The target is a DUF4440 domain-containing protein from Gammaproteobacteria.

Target sequence: MNKLMCTLLVLMILPGCKKSEDLETSVNNRWQAVVENDLEKAYEYFSPGYKKIENLLSYRNRIATAKINMNWTSGKYKSAQCETDSDTDTVSTCKVQVQVAYTYTFPRRSMGTVGTESVVVEDWIQVKGKWYLVPKER

Starting binder sequence: QQEEEEEFEEEAMEVAMEIMQIIWELVEEIEEEMEDEEDEEEEEREEMAEMLMAELEAFPEAMMQWAEGNITVSEFVSEAERLRKRLRRMRRQ

Predicted starting complex, target first:
Amino acid sequence: MNKLMCTLLVLMILPGCKKSEDLETSVNNRWQAVVENDLEKAYEYFSPGYKKIENLLSYRNRIATAKINMNWTSGKYKSAQCETDSDTDTVSTCKVQVQVAYTYTFPRRSMGTVGTESVVVEDWIQVKGKWYLVPKER
Amino acid sequence: QQEEEEEFEEEAMEVAMEIMQIIWELVEEIEEEMEDEEDEEEEEREEMAEMLMAELEAFPEAMMQWAEGNITVSEFVSEAERLRKRLRRMRRQ
């Protein structure tokens, strides 16, 4: 194979291999991972900057602590308010409202498990076509 | 650094254990009071249980917010301690 053919193949491969999720799909997929306890997948949605603050083990422990008496049963994108930098098209910031359902278990023998719902606000950013969750605090 | 990660991990575990201890103690106290039918007012105990349930729902909400990363571990512990104080005060009434 000659150099010209190899050069053309590389160029065609690079621009054509994007598999970006949109915001709603990213939010729903992360919450599905949380509900399924696939915490490695859920963790991969954190921004690269946040991953320097909290590693996977720390994230697993934080979630395990919460699950002592609660379990998420669903998380579903509701709405978002987004700001796009008018100077560039490479970064967008959105505040996303997620309807989260979860159960919690009282130690009381007669009360059992109670279900409830809450709205969680998440900050998401788009970097190079990918959406990332940026937690507000560690 | 690994040292920072280990401190974070230990604090989260300590918070979980403290909060579970508090929840267990409060629920046990209320269950014992609700099982005592010799008390003067069964209706008053039921009203107390409803108020306790409303307060205890705030705790899972705080835990949710901490798990989501919206509040720090120190804020979460502070909320848990505030809840504990409120519930203990409610029992004295």
């Amino acid at each position: 194979m000659n150099k010209l053919m190899c050069t053309l193949l590389v160029l065609m491969i690079l621009p054509g291999c994007k598999k970006s999720e949109d915001l709603e799909t990213s939010v729903n997929n992360r919450w599905q991972a949380v509900v399924e306890n696939d915490l490695e997948k859920a963790y991969e949605y954190f921004s690269p900057g946040y991953k320097k603050i909290e590693n996977l083990l720390s994230y697993r422990n934080r979630i395990a602590t919460a699950k002592i008496n609660m379990n998420w049963t669903s998380g579903k994108y509701k709405s978002a308010q987004c700001e796009t930098d008018s100077d560039t098209d490479t970064v967008s910031t959105c505040k996303v409202q997620v309807q989260v359902a979860y159960t919690y278990t009282f130690p009381r023998r007669s009360m059992g498990t109670v279900g409830t719902e809450s709205v969680v606000v998440e900050d998401w950013i788009q970097v190079k076509g990918k959406w990332y969750l940026v937690p507000k605090e560690r | 650094q690994q040292e920072e990660e280990e401190e974070f991990e230990e604090e989260a575990m300590e918070v979980a254990m403290e909060i579970m201890q508090i929840i267990w103690e409060l629920v046990e106290e209320i269950e014992e009071e609700m099982e005592d039918e010799e008390d003067e007012e069964e209706e008053e105990r039921e009203e107390m249980a409803e108020m306790l349930m409303a307060e205890l729902e705030a705790f899972p909400e705080a835990m949710m917010q901490w798990a989501e990363g919206n509040i720090t571990v120190s804020e979460f512990v502070s909320e848990a301690e505030r809840l504990r104080k409120r519930l203990r005060r409610m029992r004295r009434q």

All structures and outcomes described here were computed, and none was measured.

## Trial 1

E57K and E68K, two charge reversals in the binder's second helix, were disfavored by the calculation. Neither this variant nor the starting design docked convincingly, so no contact could explain the difference.

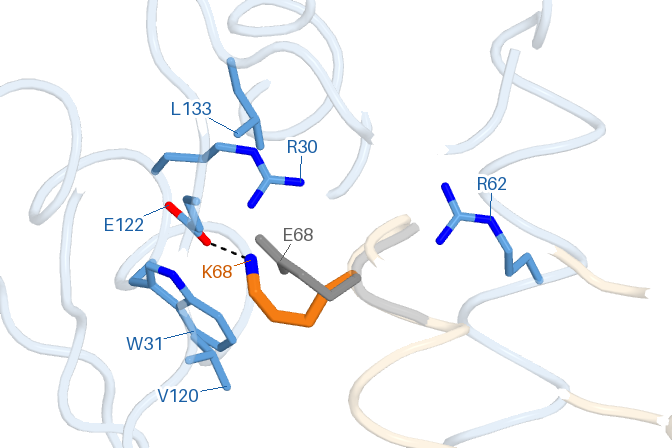
E68K near target Arg30, Trp31 and Glu122, with the old side chain gray, the new one orange and target residues blue. Dashes in these pictures mark polar contacts in a single prediction; some don't hold up in repeat predictions, and the text doesn't count them.

## Trial 2

E5M in the first helix and E61S in the second left the prediction essentially unchanged. Removing two negative charges did not settle the binder on the target, and the starting design was kept.

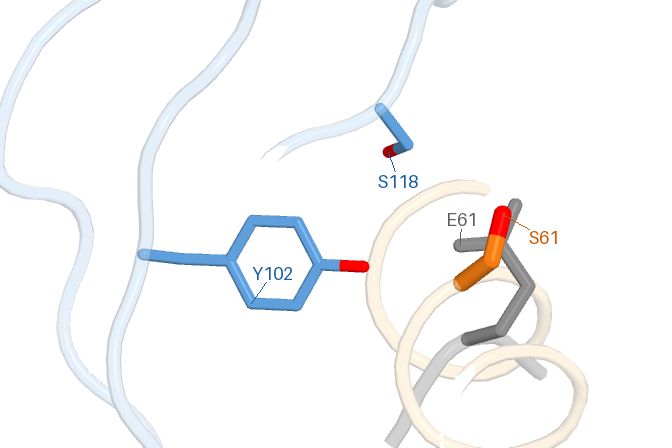
E61S with target Tyr102 and Ser118.

## Trial 3

The first-helix pair E31D and M34D brought neither a predicted gain nor a loss. One shortened an acidic side chain and the other added a charge, but the binder's placement remained uncertain.

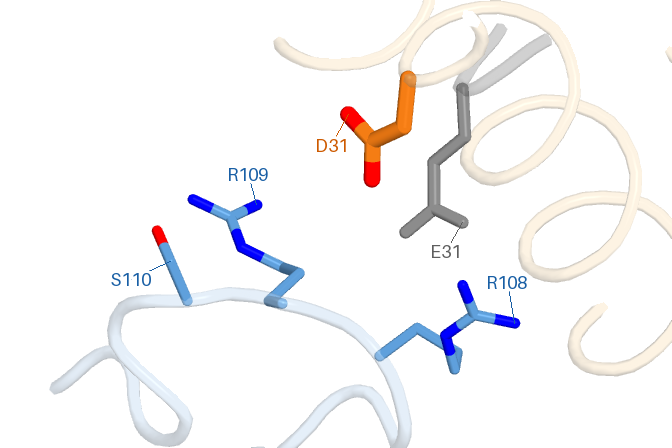
E31D with target Arg108, Arg109 and Ser110.

## Trial 4

With A16V and E68L, the calculation was about as favorable as before. Extra hydrophobic surface on the first two helices produced no reliable binding mode, so neither substitution was retained.

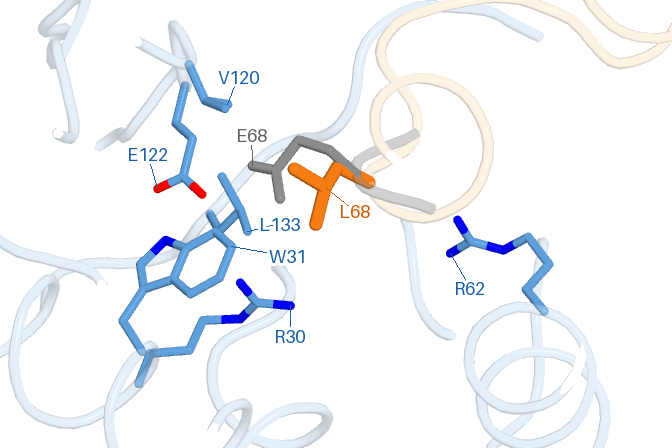
E68L with target Arg30, Trp31, Val120 and Glu122.

## Trial 5

M64W in the second helix and G69E in the following loop gave a poorer predicted binder. Both added bulk, and losing glycine restricts a loop, but without a dependable model of the complex the cause was unclear.

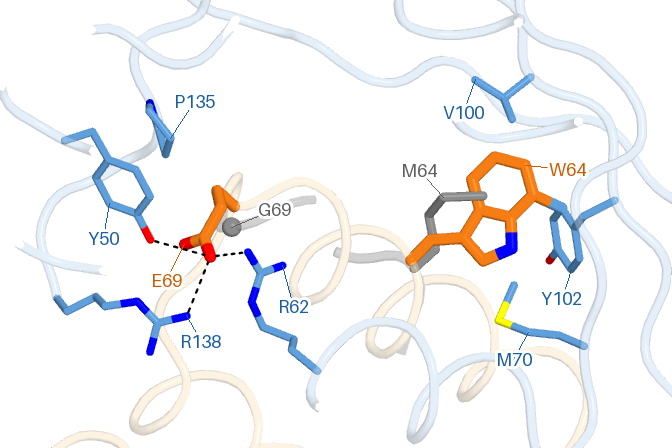
M64W and G69E with target Arg62, Met70, Tyr102 and Pro135.

## Trial 6

M34H and F59M, in the first and second helices respectively, made little difference to the prediction. There was still no trustworthy interface, and the starting sequence remained the best design so far.

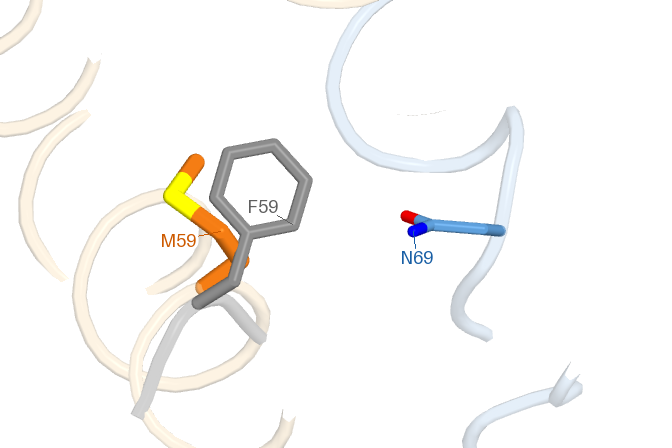
F59M beside target Asn69.

## Trial 7

E5F, P60I and M63Q together produced a large predicted gain and were carried forward. The binder now had a defined position. Its Phe5 lay against target Ser58 and Arg138, while Ile60 nestled among target Asn69, Met70, Tyr102 and Tyr104. Binder Gln63 hydrogen-bonded to target Asn69 and the backbone of Thr65 and Ala66.

Replacing proline plausibly regularized the second helix while supplying a hydrophobic anchor, although the three contributions could not be separated.

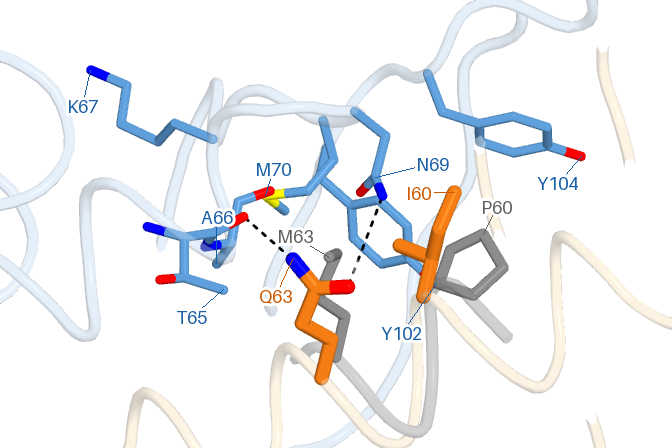
M63Q and P60I with target Thr65, Ala66, Asn69, Met70, Tyr102 and Tyr104.

## Trial 8

E9V and Q63L were predicted to stabilize the complex, and both were kept. In the first helix, Glu9 had hydrogen-bonded to target Ser58 but sat near the like charge of target Glu54. Valine removed that repulsion and rested against target Asn61 and Arg62. Binder Leu63 gave up the glutamine's hydrogen bonds while still touching target Ala66, suggesting that those bonds were dispensable. Binder Gln2 also gained hydrogen bonds to target Ile53 and Asn55.

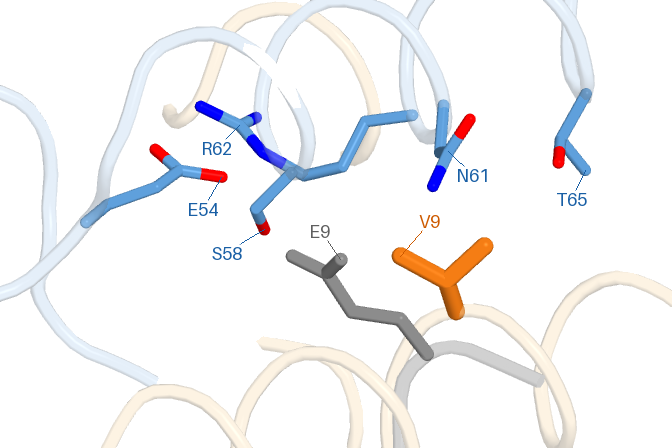
E9V with target Glu54, Ser58, Asn61 and Arg62.

## Trial 9

The calculation strongly disfavored E31Y, I60W and A67F, and the binder no longer docked reliably. Tyrosine could not reproduce the salt bridge from binder Glu31 to target Arg108. Tryptophan may have overfilled the site that held Ile60, and phenylalanine may have crowded position 67, whose backbone had hydrogen-bonded to target Arg62. Any of the three could have been responsible.

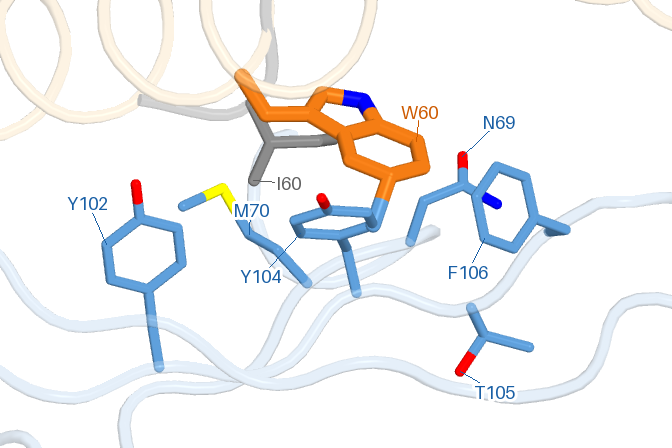
I60W with target Asn69, Met70, Tyr102 and Tyr104.

## Trial 10

W24D and E28K, both in the first helix, were expected to reduce affinity and were dropped. Trp24 had leaned on target Pro107, a common pairing of aromatic and proline rings, and aspartate made no lasting contact. Position 28 engaged the target with neither charge, making the missing ring the likelier cause, though binder Gln2 also lost hydrogen bonds.

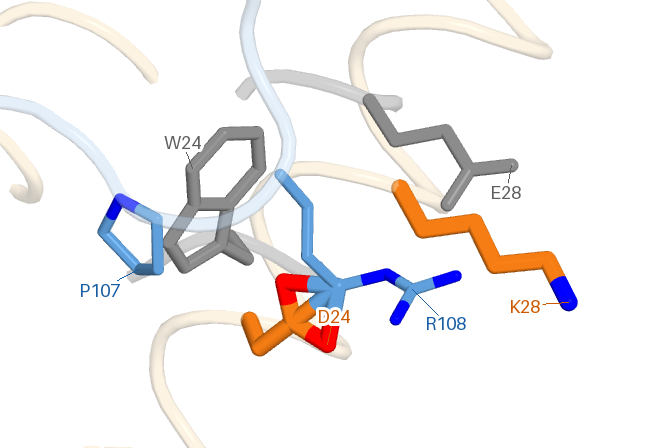
W24D and E28K with target Pro107 and Arg108.

## Trial 11

A predicted loss followed L56E, I60Q and N70Y. Binder Leu56 had touched target Tyr104 and Phe106; glutamate put a charge against Phe106 and Pro107. Binder Gln60 kept only target Tyr104 from the isoleucine's partners. In the binder's loop, Tyr70 improved on the asparagine's glancing contacts, reaching target Val120 and hydrogen-bonding to Glu122. That apparently could not offset placing polar groups on an aromatic patch.

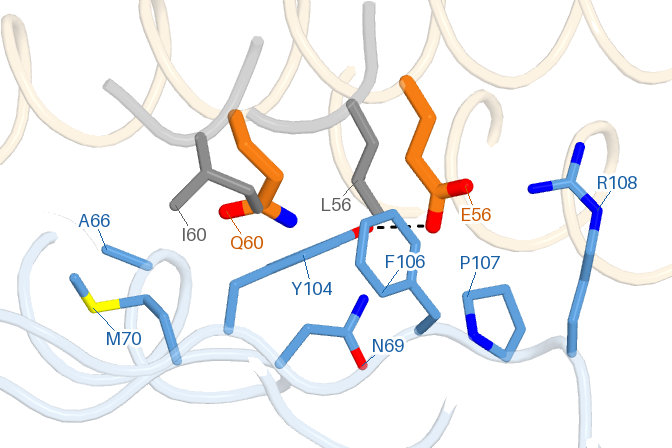
I60Q and L56E with target Met70, Tyr104, Phe106 and Pro107.

## Trial 12

E6M and L56W yielded a better predicted binder, which became the best design so far. Binder Met6 reached target Ser58, where glutamate had made no steady contact. Binder Trp56 retained the leucine's contacts with target Tyr104 and Phe106, added Asn69 and Pro107, and hydrogen-bonded to the backbone of Thr105. A broad ring with a hydrogen-bond donor seemed well matched to this surface, though Met6 may share the credit.

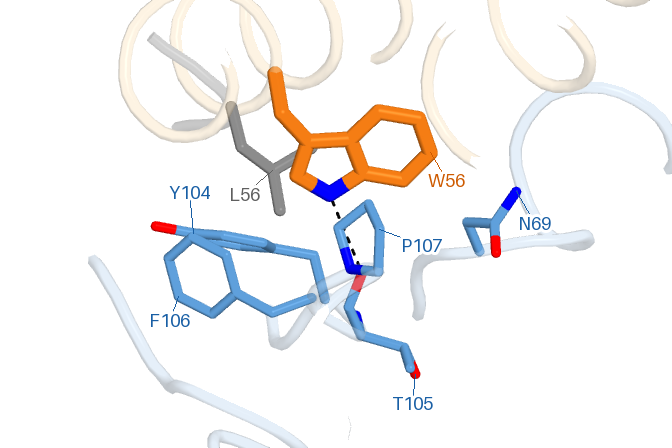
L56W with target Asn69, Tyr104, Thr105, Phe106 and Pro107.

## Trial 13

M17Q, V27F and G69P were predicted to destabilize the complex substantially. Binder position 17 stayed peripheral, and Phe27 touched the same target residues as valine, Pro107 and Arg108. Binder Gly69 had made a backbone-to-backbone hydrogen bond with target Lys136; proline, which lacks an amide hydrogen, instead pressed against target Phe46, Arg62 and Pro135. Binder Glu31 and Ala67 also lost their salt bridge and backbone hydrogen bond, respectively, suggesting a wider disturbance.

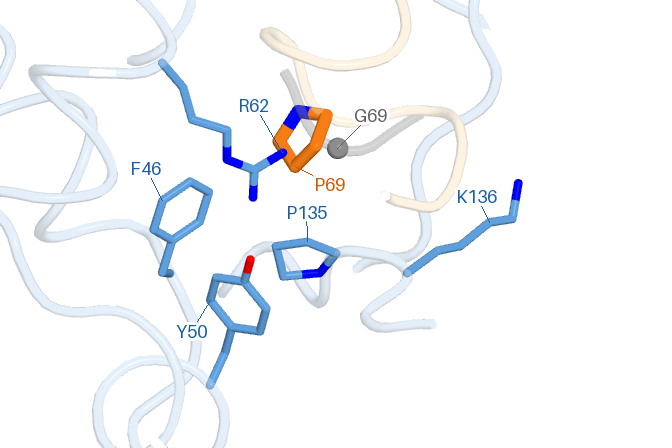
G69P with target Phe46, Arg62, Pro135 and Lys136.

## Trial 14

Combining A16I with M64H resulted in a predicted loss. Binder Ile16, like the alanine, only grazed the target near Thr65. Binder Met64 had occupied a pocket of target Met70, Trp72, Tyr102 and Val120; histidine stayed there, reached Val100 and hydrogen-bonded to Trp72 and Ser118. These local contacts did not explain the loss, although binder Phe5, Met13 and Val27 each shed a contact elsewhere.

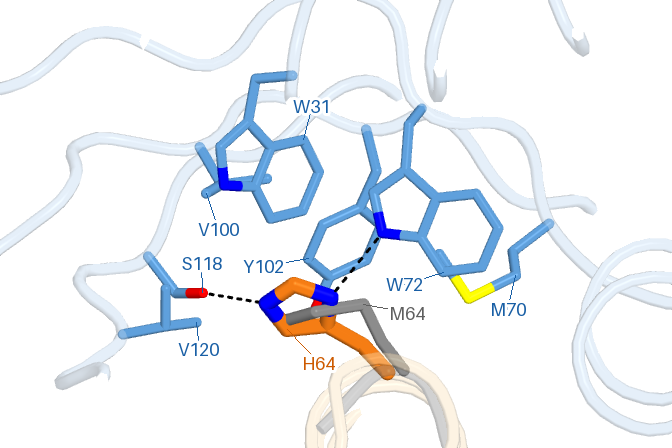
M64H with target Met70, Trp72, Val100, Tyr102, Ser118 and Val120.

## Trial 15

Q2Y, W56L and M64L made a much poorer predicted binder. Binder Tyr2 touched target Asn55 rather than Ile53, and Leu64 kept the methionine's partners. The clearest change was at binder position 56, where leucine held only target Phe106 and lost the hydrogen bond to Thr105. This supported the value of tryptophan without isolating it.

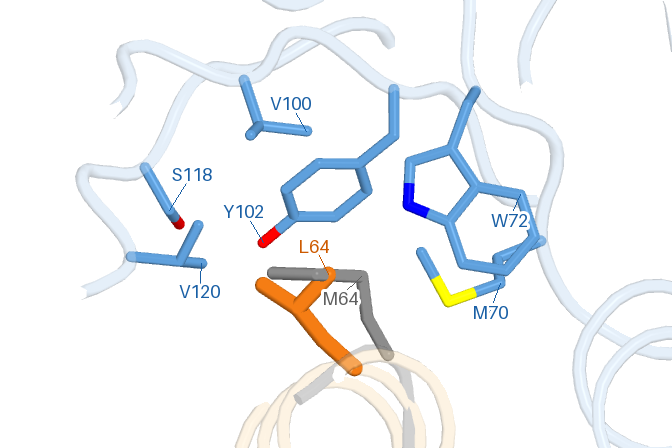
M64L with target Met70, Trp72, Tyr102 and Val120.

## Trial 16

A16Y and M64Y were expected to reduce affinity sharply. Both tyrosines nevertheless added contacts: binder Tyr16 lay on target Thr65 and hydrogen-bonded to Asn69, while Tyr64 added target Val100 to the methionine's partners. Binder Glu61 and Ser74 lost hydrogen bonds to target Ser118 and Arg138, respectively. The larger rings may have shifted the binder, but the contacts hardly accounted for so large a loss.

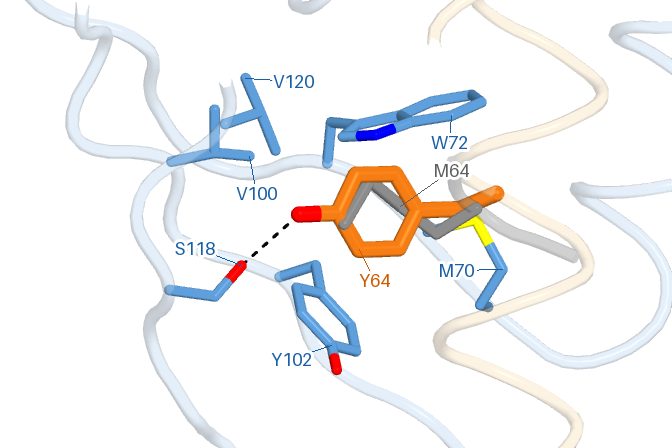
M64Y with target Met70, Trp72, Val100, Tyr102 and Val120.

## Trial 17

W56Y with A67D was heavily disfavored by the calculation. Binder Tyr56 preserved the tryptophan's contacts and added a hydrogen bond to target Asn69. Binder Asp67 kept its backbone bond to target Arg62 but brought a carboxylate against Ile63 and Trp72, where alanine had touched Trp72. Burying that charge was the more plausible penalty, although binder Glu61 also lost hydrogen bonds to target Tyr102 and Ser118.

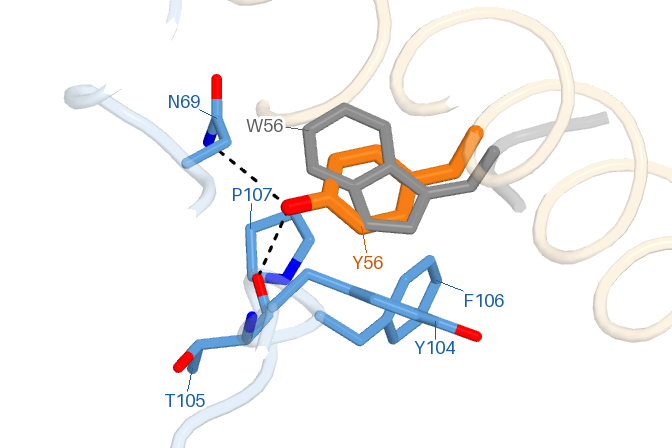
W56Y with target Asn69, Tyr104, Thr105, Phe106 and Pro107.

## Trial 18

M20A, M64H and N70K were expected to enhance affinity and were retained. Binder Ala20 relinquished the methionine's contact with target Ile68, and Lys70 only brushed the target, losing the asparagine's contact with Val120 and hydrogen bond to Val121. Binder His64 again filled the methionine's pocket and hydrogen-bonded to target Trp72, while binder Gln2 gained contacts with target Lys51, Lys52 and Asn55. Since M64H had also appeared in trial 14, the opposite outcomes probably depended on the accompanying substitutions.

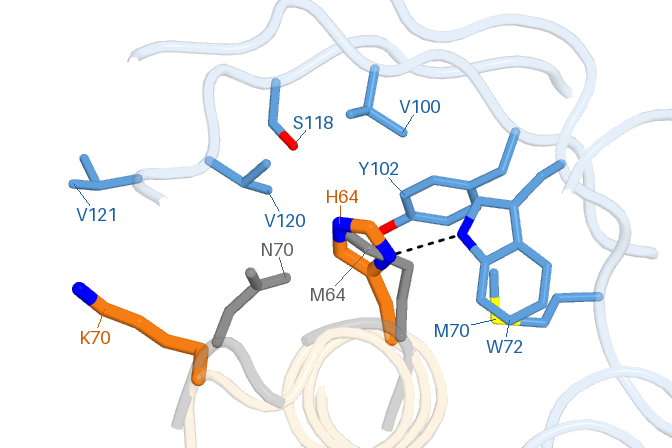
M64H and N70K with target Met70, Trp72, Tyr102, Val120 and Val121.

## The final design

Trial 18 gave the best design overall, a far better predicted binder than the start, with a confidently modelled interface. It carried E5F, E6M, E9V, M20A, L56W, P60I, M63L, M64H and N70K.

Final binder sequence: QQEEFMEFVEEAMEVAMEIAQIIWELVEEIEEEMEDEEDEEEEEREEMAEMLMAEWEAFIEALHQWAEGKITVSEFVSEAERLRKRLRRMRRQ

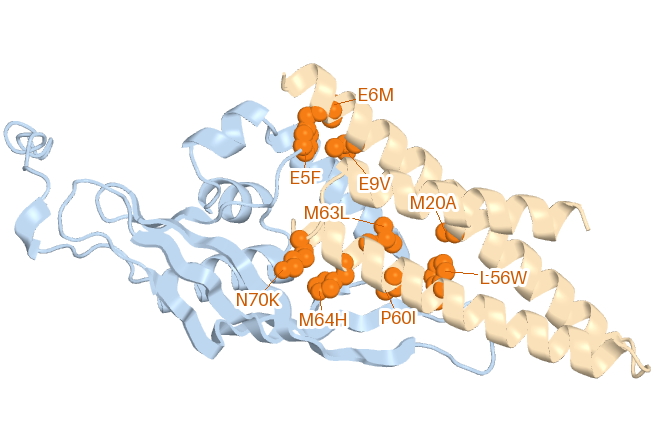
The final complex, with the target pale blue, the binder pale orange and side chains that differ from the start as orange spheres.

## What the target wants

The predictions favored a hydrophobic second helix against target Met70, Tyr102, Tyr104 and Phe106, with a large aromatic at binder position 56, isoleucine at 60 and leucine at 63 beside target Ala66. Histidine or methionine suited position 64. Small Ala67 and Gly69 accompanied backbone hydrogen bonds to target Arg62 and Lys136.

Along the first helix, they favored nonpolar residues at 5, 6 and 9 against the target stretch from Ile53 to Arg62, and Trp24 on target Pro107. Acidic binder residues 31, 35 and 46 complemented target Arg108 and Arg109.

Because substitutions always came in groups, the warnings are inferences. The predictions argued against charge at binder positions 24, 56 or 67, proline at 60 or 69, and bulky rings at 60, 64 or 67. Additional contacts alone did not reliably bring a predicted gain.